Mutating a minibinder against a plant transposon polyprotein

The target is the retrovirus-related Pol polyprotein from transposon TNT 1-94 of Lithospermum erythrorhizon, possibly just one domain of it.

Target sequence: MGGKSLKVENFTRRNSFSLWQIKVRALLKREGFWTPLLKPAPNPEPENMAHSMLLLSLEDDIIAEVSEQDIVAELWCKLENLYMTKSLTNKLILKQRLFGLRM

Starting minibinder: STVAEEVDRLIARLDRAAASRSPKDRERAFYALIQAARWVLEVPPEELSSARRREALRRLLRILRSVRVPEDLRARKQRVIEEVENS

In silico complex, binder last:
């Protein structure tokens, strides 16, 4: 358990997009690739790694639908467009983490 | 360069991209605007003051309101605007 690499089950049309997205975000943060995903600027190698990690966490038929998205920030948003239809986005809740200074 | 300078340059670039005559470029800019807002909200306060953060979000919001998106993205655009307004 401790010390083993974490794996995220692939996103498929049969599982929860919101749960998959939470887990992939956690993995990207652990590996240091979350910030490169957010900054839409010409990027060094970390953005390419984030893009690869996202693609490799998708089932093949989903890859085929989003294969034209060669910029990781756009891939992330495209997946949200296609598959985030059932609940309010957790991004508002996660933005509240800096919340301790709101008071 | 500082994070505040990076944010300023990014917003200026996205403003131009959002005004592109190409619908594909405008859609690309719309996604980049979403991610830029997320990034601005995650920058630590020691790297971006609250005043600069509010100003950056105000500028991004102005561009978000103006960018023309295809019909299938109009609902998402409205949700993003509301999320940034309420941040």
């Amino acid at each position: 358990m401790g010390g083993k690499s974490l794996k995220v089950e692939n996103f498929t049309r049969r599982n929860s997009f919101s749960l998959w997205q939470i887990k992939v975000r956690a993995l990207l943060k652990r590996e240091g690739f979350w910030t490169p995903l957010l900054k839409p600027a010409p990027n060094p190698e970390p953005e390419n790694m984030a893009h690869s990690m996202l693609l490799l966490s998708l089932e093949d038929d989903i890859i085929a639908e989003v294969s034209e998205q060669d910029i990781v920030a756009e891939l992330w948003c495209k997946l949200e467009n296609l598959y985030m239809t059932k609940s309010l986005t957790n991004k508002l809740i996660l933005k509240q983490r800096l919340f301790g200074l709101r008071m | 360069s500082t994070v505040a300078e990076e944010v300023d340059r990014l917003i200026a670039r996205l403003d131009r991209a959002a005004a592109s005559r190409s619908p594909k470029d405008r859609e690309r800019a719309f996604y980049a605007l979403i991610q830029a807002a997320r990034w601005v909200l995650e920058v630590p306060p020691e790297e971006l003051s609250s005043a600069r953060r509010r100003e950056a979000l105000r500028r991004l919001l102005r561009i978000l309101r103006s960018v023309r998106v295809p019909e299938d993205l109009r609902a998402r655009k409205q949700r993003v605007i509301e999320e940034v307004e309420n941040s």

Every structure and binding verdict here comes from prediction, not measurement.

Q: Round 1 makes Y31F. Binder Y31, on helix 2, rests against target E74, C77 and N81 and hydrogen bonds to N81. True or false: this mutation changes predicted binding very little.

A: False; predicted binding deteriorates sharply, and the starting design remains the parent, the one that mutations build on. The variant cannot be placed reliably on the target. Phenylalanine lacks only tyrosine's hydroxyl, so the bond to target N81 probably matters in this parent.

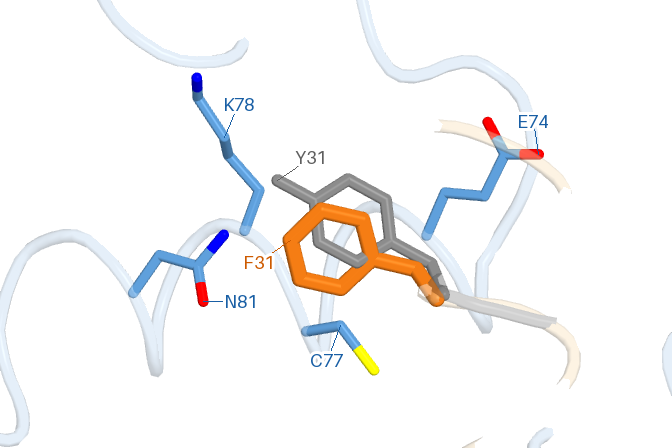
Y31F laid onto the parent's pose, with the old side chain gray, the new one orange, and target E74, C77, K78 and N81 blue. Throughout, dashed lines are the polar contacts of just the one model drawn; the text counts only contacts that most of the models share.

Q: Round 2 tries E42V on helix 2, where binder E42 hydrogen bonds to target W34. Is the effect on predicted affinity positive, negative or null?

A: Strongly negative, with no dependable binding arrangement predicted. Valine's short, nonpolar side chain cannot accept a hydrogen bond from tryptophan, which may account for the loss.

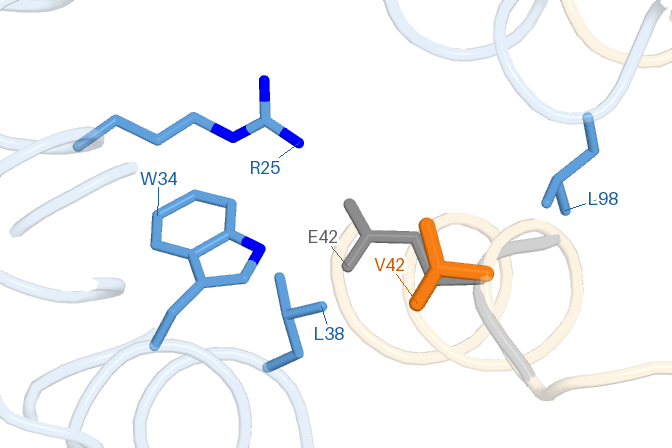
E42V overlaid on the parent's pose, with target R25, W34, L38 and L98.

Q: Binder E6, on helix 1, forms a salt bridge with target K39. Can E6V, in round 3, be regarded as beneficial for modelled binding?

A: No, it is highly detrimental, and the binder's placement becomes uncertain. Valine cannot pair with lysine's charge, and the starting interface may be too fragile to absorb that change.

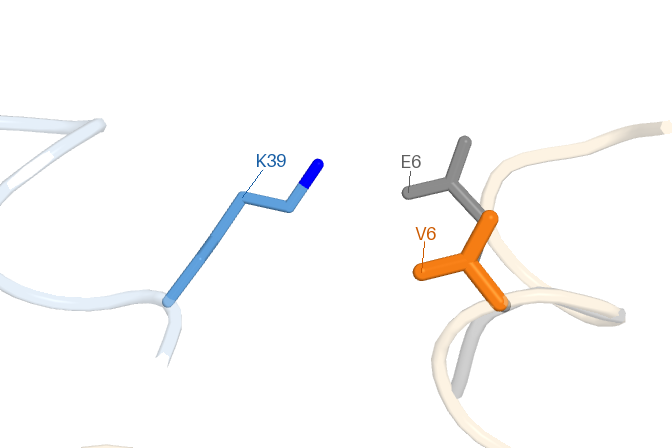
E6V overlaid on the parent's pose, beside target K39.

Q: Round 4 returns to binder E42, the hydrogen bond partner of target W34. Does E42Q make the design less effective at binding, as predicted?

A: Yes, far less effective, and no trustworthy pose emerges. Glutamine has much the same size as glutamate and can still hydrogen bond. Taken with E42V, this suggests that the negative charge itself matters.

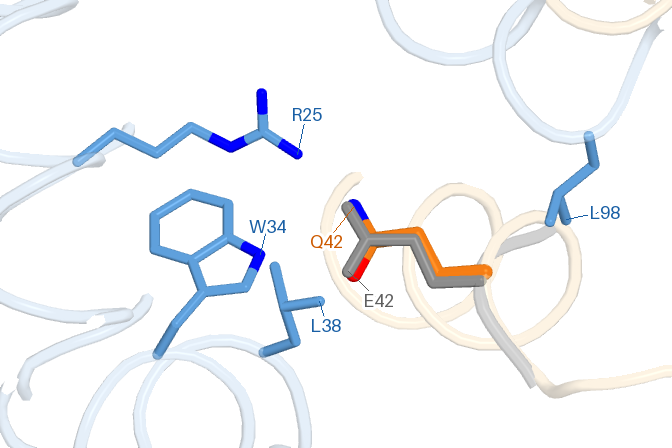
E42Q laid onto the parent's pose, near target R25, W34, L38 and L98.

Q: Round 5 makes E83F on binder helix 4, where E83 has no lasting contact with the target. True or false: computed binding hardly changes.

A: False; computed binding deteriorates greatly, and the pose is no longer reliable. The contacts do not explain why, though trading a charge for an oily ring could affect the binder's own structure.

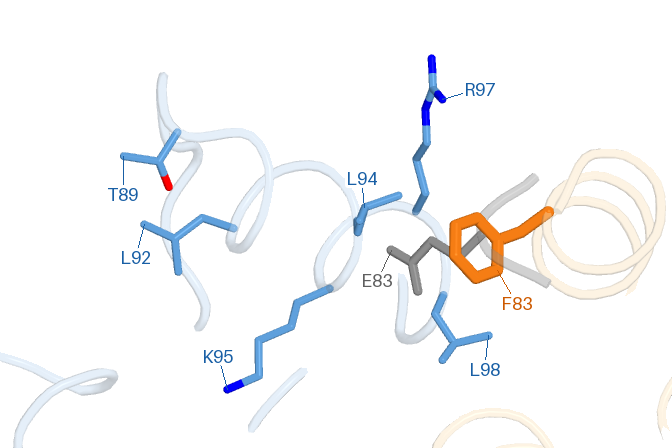
E83F with target T89, L92, L94, K95, R97 and L98.

Q: Binder A32, on helix 2, sits against target P40. In round 6, is the effect of A32D on expected affinity positive, negative or null?

A: Negative by a wide margin, and the prediction settles on no clear complex. A likely reason is that aspartate puts a charge against a nonpolar proline ring, close to the negative charge of target E74.

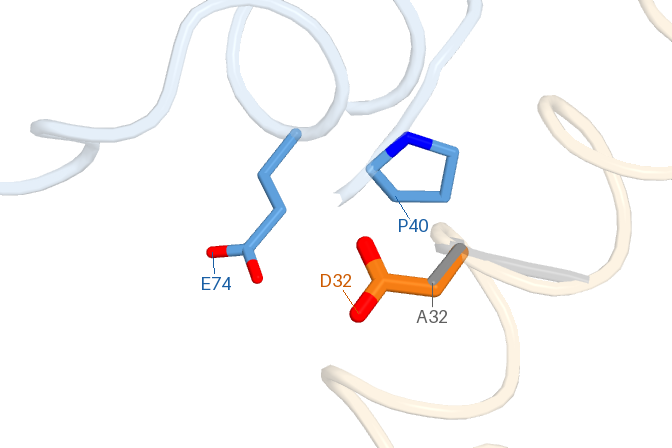
A32D superimposed on the parent's pose, with target P40 and E74.

Q: Round 7 makes R76Y on helix 4. Binder R76 forms a salt bridge with target E80 and hydrogen bonds to target N81 and the backbone of C77. Can this mutation be considered beneficial for predicted binding?

A: Yes, greatly so, and the R76Y design becomes the parent. Y76 lies against target C77, E80 and N81 and hydrogen bonds to E80. The binder also repositions: its E42 gains a salt bridge with target K29, and its L73 meets target N81. Meanwhile binder R28 loses its salt bridge with target D70, and binder Y31 its hydrogen bond to target N81. Tyrosine probably suits the site because it lays a flat ring on the target helix while still offering E80 a polar partner.

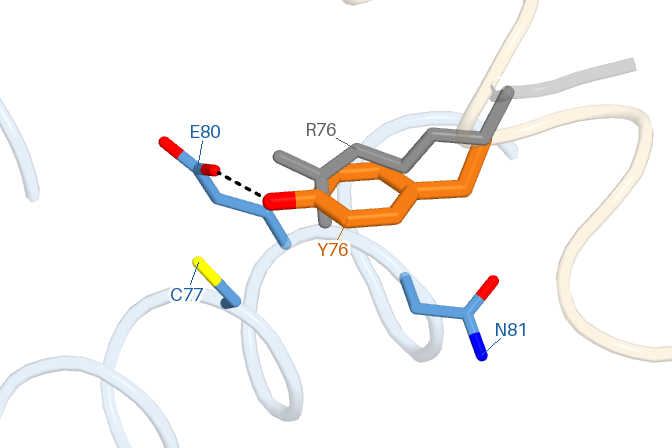
R76Y with target C77, E80 and N81.

Q: In this parent, binder A32 no longer touches the target consistently. Is A32Q, in round 8, predicted to make the binder less effective?

A: No; it is about equally effective in the prediction, and the mutation is not kept. Q32 makes no stable contact either. Elsewhere, binder R28 gains contact with target I71, and binder Q35 and Y76 add interactions with target C77, while binder E42 loses target K29 and L38. Position 32 seems to have room for a neutral side chain here, though A32D was tried in a different parent and is not directly comparable.

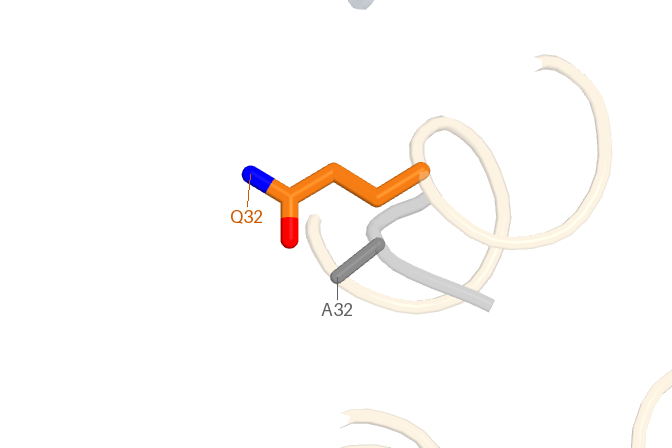
A32Q, with no target residue near enough to draw.

Q: Round 9 makes Y76K, replacing the binder tyrosine that covers target C77, E80 and N81 and hydrogen bonds to E80. True or false: modelled binding stays much the same.

A: False; modelled binding falls steeply, leaving no convincing pose. Lysine could in principle pair with target E80, as arginine did, but a flexible, positive chain appears to be a poor substitute for tyrosine's ring and hydroxyl.

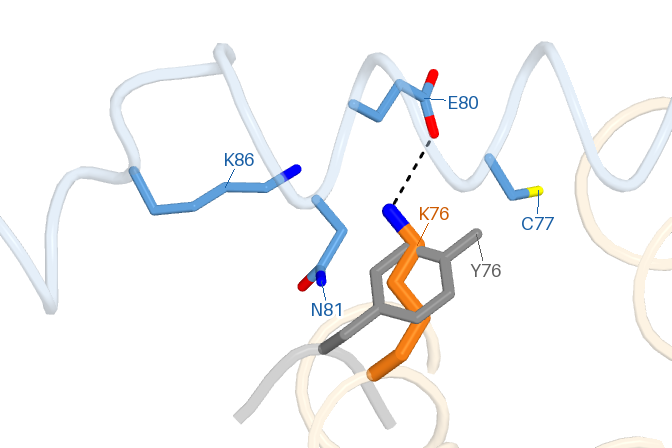
Y76K with target C77, E80, N81 and K86.

Q: Round 10 tries Y76W at the same binder position, against target C77, E80 and N81. Is the effect on computed affinity positive, negative or null?

A: Strongly negative. The tryptophan touches target C77 and N81 but loses E80, the binder shifts, and its L73 leaves target N81. An aromatic ring alone is apparently not enough, and this larger one may fit poorly.

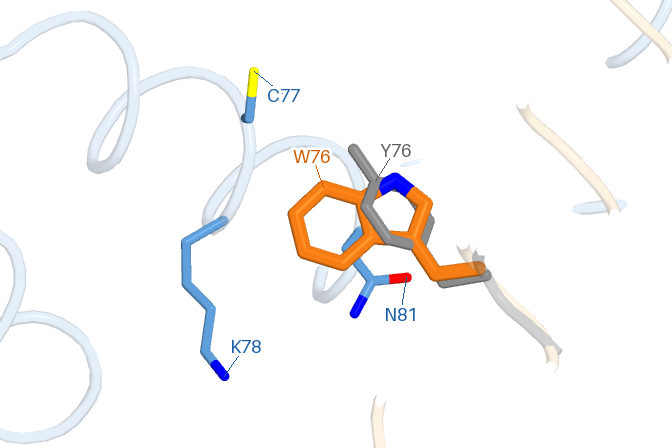
Y76W with the parent laid onto the variant's pose, near target C77, K78 and N81.

Q: Binder R28, on helix 2, leans on target E74 and forms a salt bridge with it. Can R28E, in round 11, be counted as a benefit to predicted binding?

A: No, it is very detrimental. E28 holds no regular contact with the target, and the bridge from binder E42 to target K29 also disappears. Reversing the charge probably turns attraction to target E74 into repulsion.

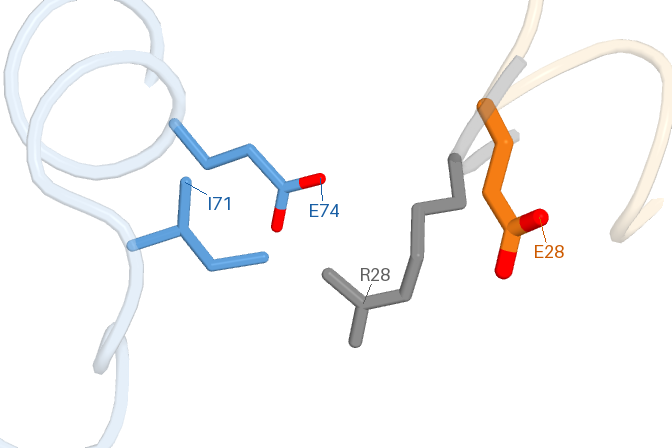
R28E with target I71 and E74.

Q: Round 12 makes E6W, replacing the binder glutamate paired with target K39. Does it leave the modelled binder less effective?

A: Yes, plainly less effective. W6 lies against target K39 without a salt bridge. Binder Q35 and R38 pick up contacts with target C77 and L38 respectively, while binder E42 loses target K29 and L38. The missing charge pair or the ring's bulk could be responsible, and this round cannot separate them.

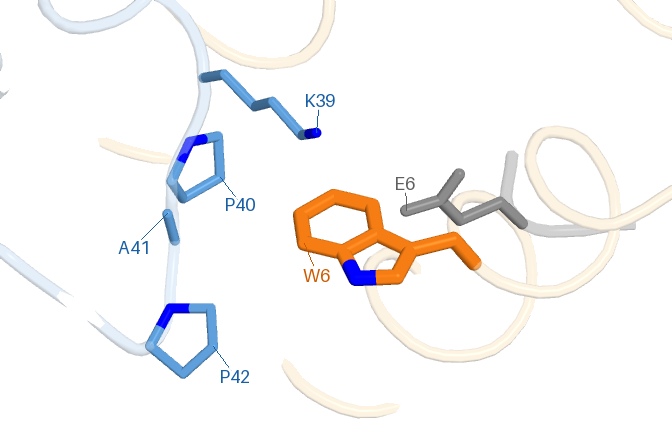
E6W with target K39, P40, A41 and P42.

Q: Round 13 tries E6I, again replacing the binder's salt bridge partner for target K39. True or false: compared with the parent, predicted binding changes very little.

A: True, and the parent keeps E6. I6 makes no persistent target contact, binder Q35 gains target C77, and binder E42 again loses target K29 and L38. The bridge to target K39 thus looks dispensable in this parent, pointing to bulk as tryptophan's problem. The similar E6V was far more damaging in the starting design, perhaps because that interface lacked the support of binder Y76.

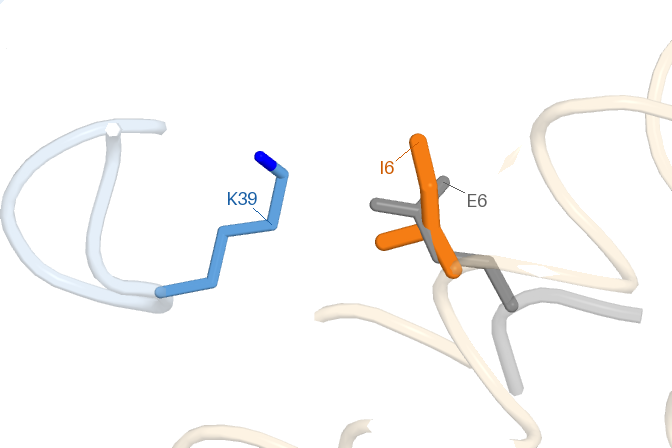
E6I beside target K39.

Q: Binder Y31 now rests on target E74 and C77. In round 14, is the effect of Y31R on predicted affinity positive, negative or null?

A: Heavily negative. R31 keeps both neighbours and even adds a salt bridge with target E74, but binder I34 comes away from target C77, and binder E42 from target L38. The tyrosine may support the surrounding packing in a way that an extra charge pair cannot replace.

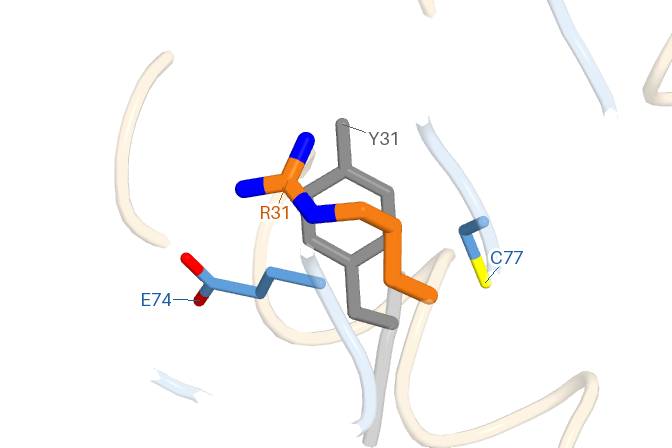
Y31R with target E74 and C77.

Q: Round 15 makes Y76F. Binder Y76 sets its ring against target C77, E80 and N81 and hydrogen bonds to E80. Can the mutation be regarded as beneficial for computed binding?

A: No, it is severely detrimental. F76 still touches target E80 and N81, but the hydrogen bond and the C77 contact are gone. Since only the hydroxyl is removed, that group probably both engages E80 and holds the ring in place.

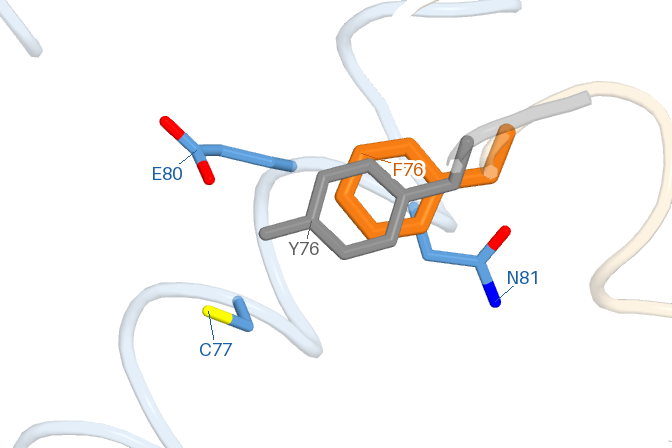
Y76F with target C77, E80 and N81.

Q: Binder R38, on helix 2, forms a salt bridge with target E80. Is R38K, in round 16, expected to make the binder less effective?

A: Yes, far less effective, although K38 keeps the bridge. Binder Y76 and R79 gain hydrogen bonds to the target backbone at C77 and N81 respectively, and binder L73 loses target N81. These contacts do not readily explain so large a drop. Arginine's longer reach and broad, flat charged group may give a better geometry.

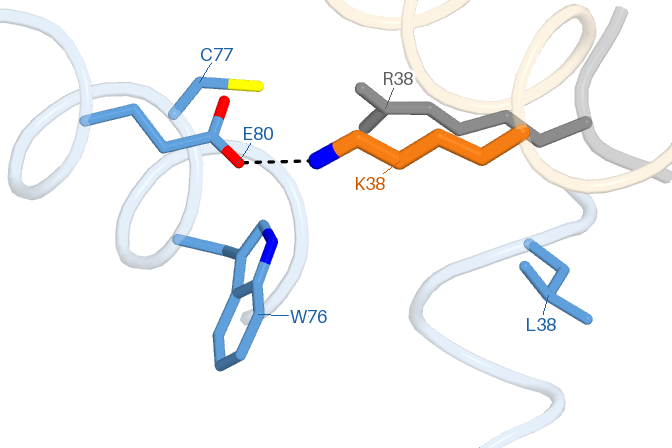
R38K with target L38, W76, C77 and E80.

Q: Round 17 makes W39K on helix 2, where binder W39 lies across target L38 and K39. True or false: this makes little difference to predicted binding.

A: False; predicted binding deteriorates badly. The pose moves, with the new lysine touching target L37 and hydrogen bonding to the backbone of target T35. Binder V7 gains target L38, but binder Q35 and E42 lose it, and binder E6 loses its bridge to target K39. The broad ring probably anchors this region, whereas lysine offers less nonpolar surface and may repel the target's K39.

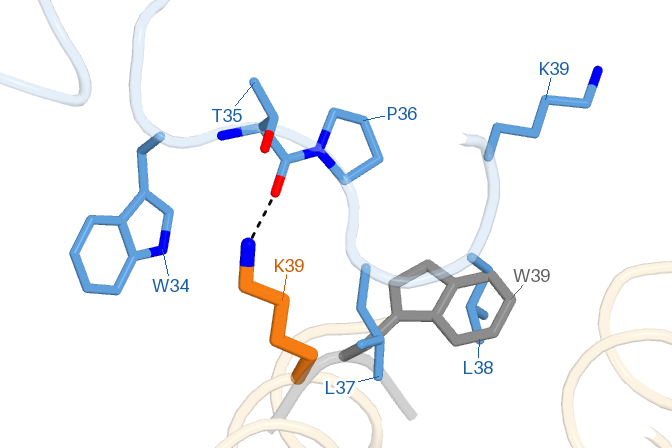
Binder W39K with target W34, T35, P36, L37, L38 and K39.

Q: Round 18 tries Y76V, replacing the binder's ring on target C77, E80 and N81. Is the effect on modelled affinity positive, negative or null?

A: Strongly negative, with no reliable placement of the binder. Valine is probably too short to cover this patch, and its side chain cannot hydrogen bond to target E80.

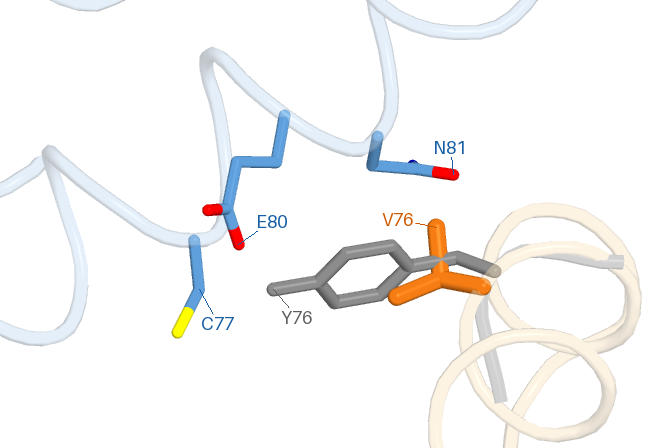
Y76V overlaid on the parent's pose, with target C77, E80 and N81.

Q: Round 19 makes Q35N on helix 2. Binder Q35 touches target L37, L38 and A73 and hydrogen bonds to the backbone of target P36. Can the mutation be considered beneficial for predicted binding?

A: Yes, it is beneficial, and Q35N is carried forward. N35 stays against target L38 and now hydrogen bonds to the backbone of target A73. Binder R38 gains contact with target L38 as binder E42 gives it up. Asparagine carries the same amide on a chain one carbon shorter, which may suit the distance to the A73 backbone and leave less flexibility to lose on binding.

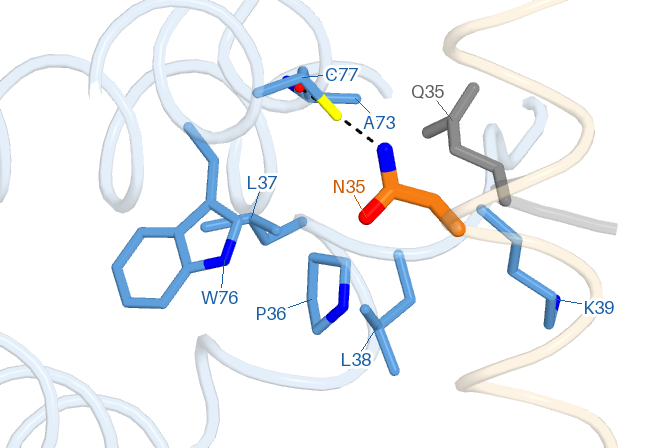
Q35N among target residues including P36, L37, L38 and A73.

The best design overall carries R76Y and Q35N. It has a confidently modelled interface and is predicted to bind far better than the start.

Final sequence: STVAEEVDRLIARLDRAAASRSPKDRERAFYALINAARWVLEVPPEELSSARRREALRRLLRILRSVRVPEDLRAYKQRVIEEVENS

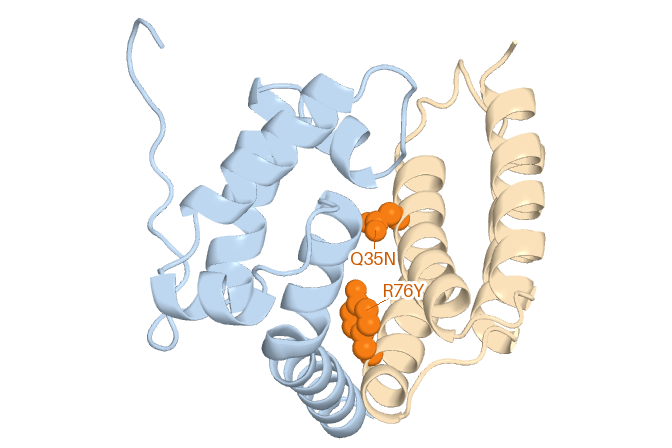
The whole final complex, with the target pale blue, the binder pale orange, and the side chains changed by Q35N and R76Y as orange spheres.

The predictions favor a binder that meets this target with helix 2 and sets a tyrosine from helix 4 against target C77, E80 and N81. That position, binder 76, appears to need both ring and hydroxyl, since arginine, lysine, tryptophan, phenylalanine and valine all fare far worse. On helix 2, they favor tyrosine at 31 against target E74 and C77, a short amide at 35 for the backbone of target A73, and tryptophan at 39 over target L38 and K39.

The favored charges complement the target's: binder R28 faces target E74, binder R38 faces target E80, and binder E42 reaches target K29 and W34. With Y76 in place, binder positions 6 and 32 are more forgiving, accepting isoleucine and glutamine respectively. The predictions argue against reversing the charge at binder 28, replacing the rings at 31 and 39 with positive chains, or putting a bulky ring at 6. In the starting design, they also disfavor valine at 6, aspartate at 32, a neutral residue at 42 and phenylalanine at 83. Even conservative swaps call for care, as Y31F, E42Q, R38K and Y76F each bring a large predicted loss.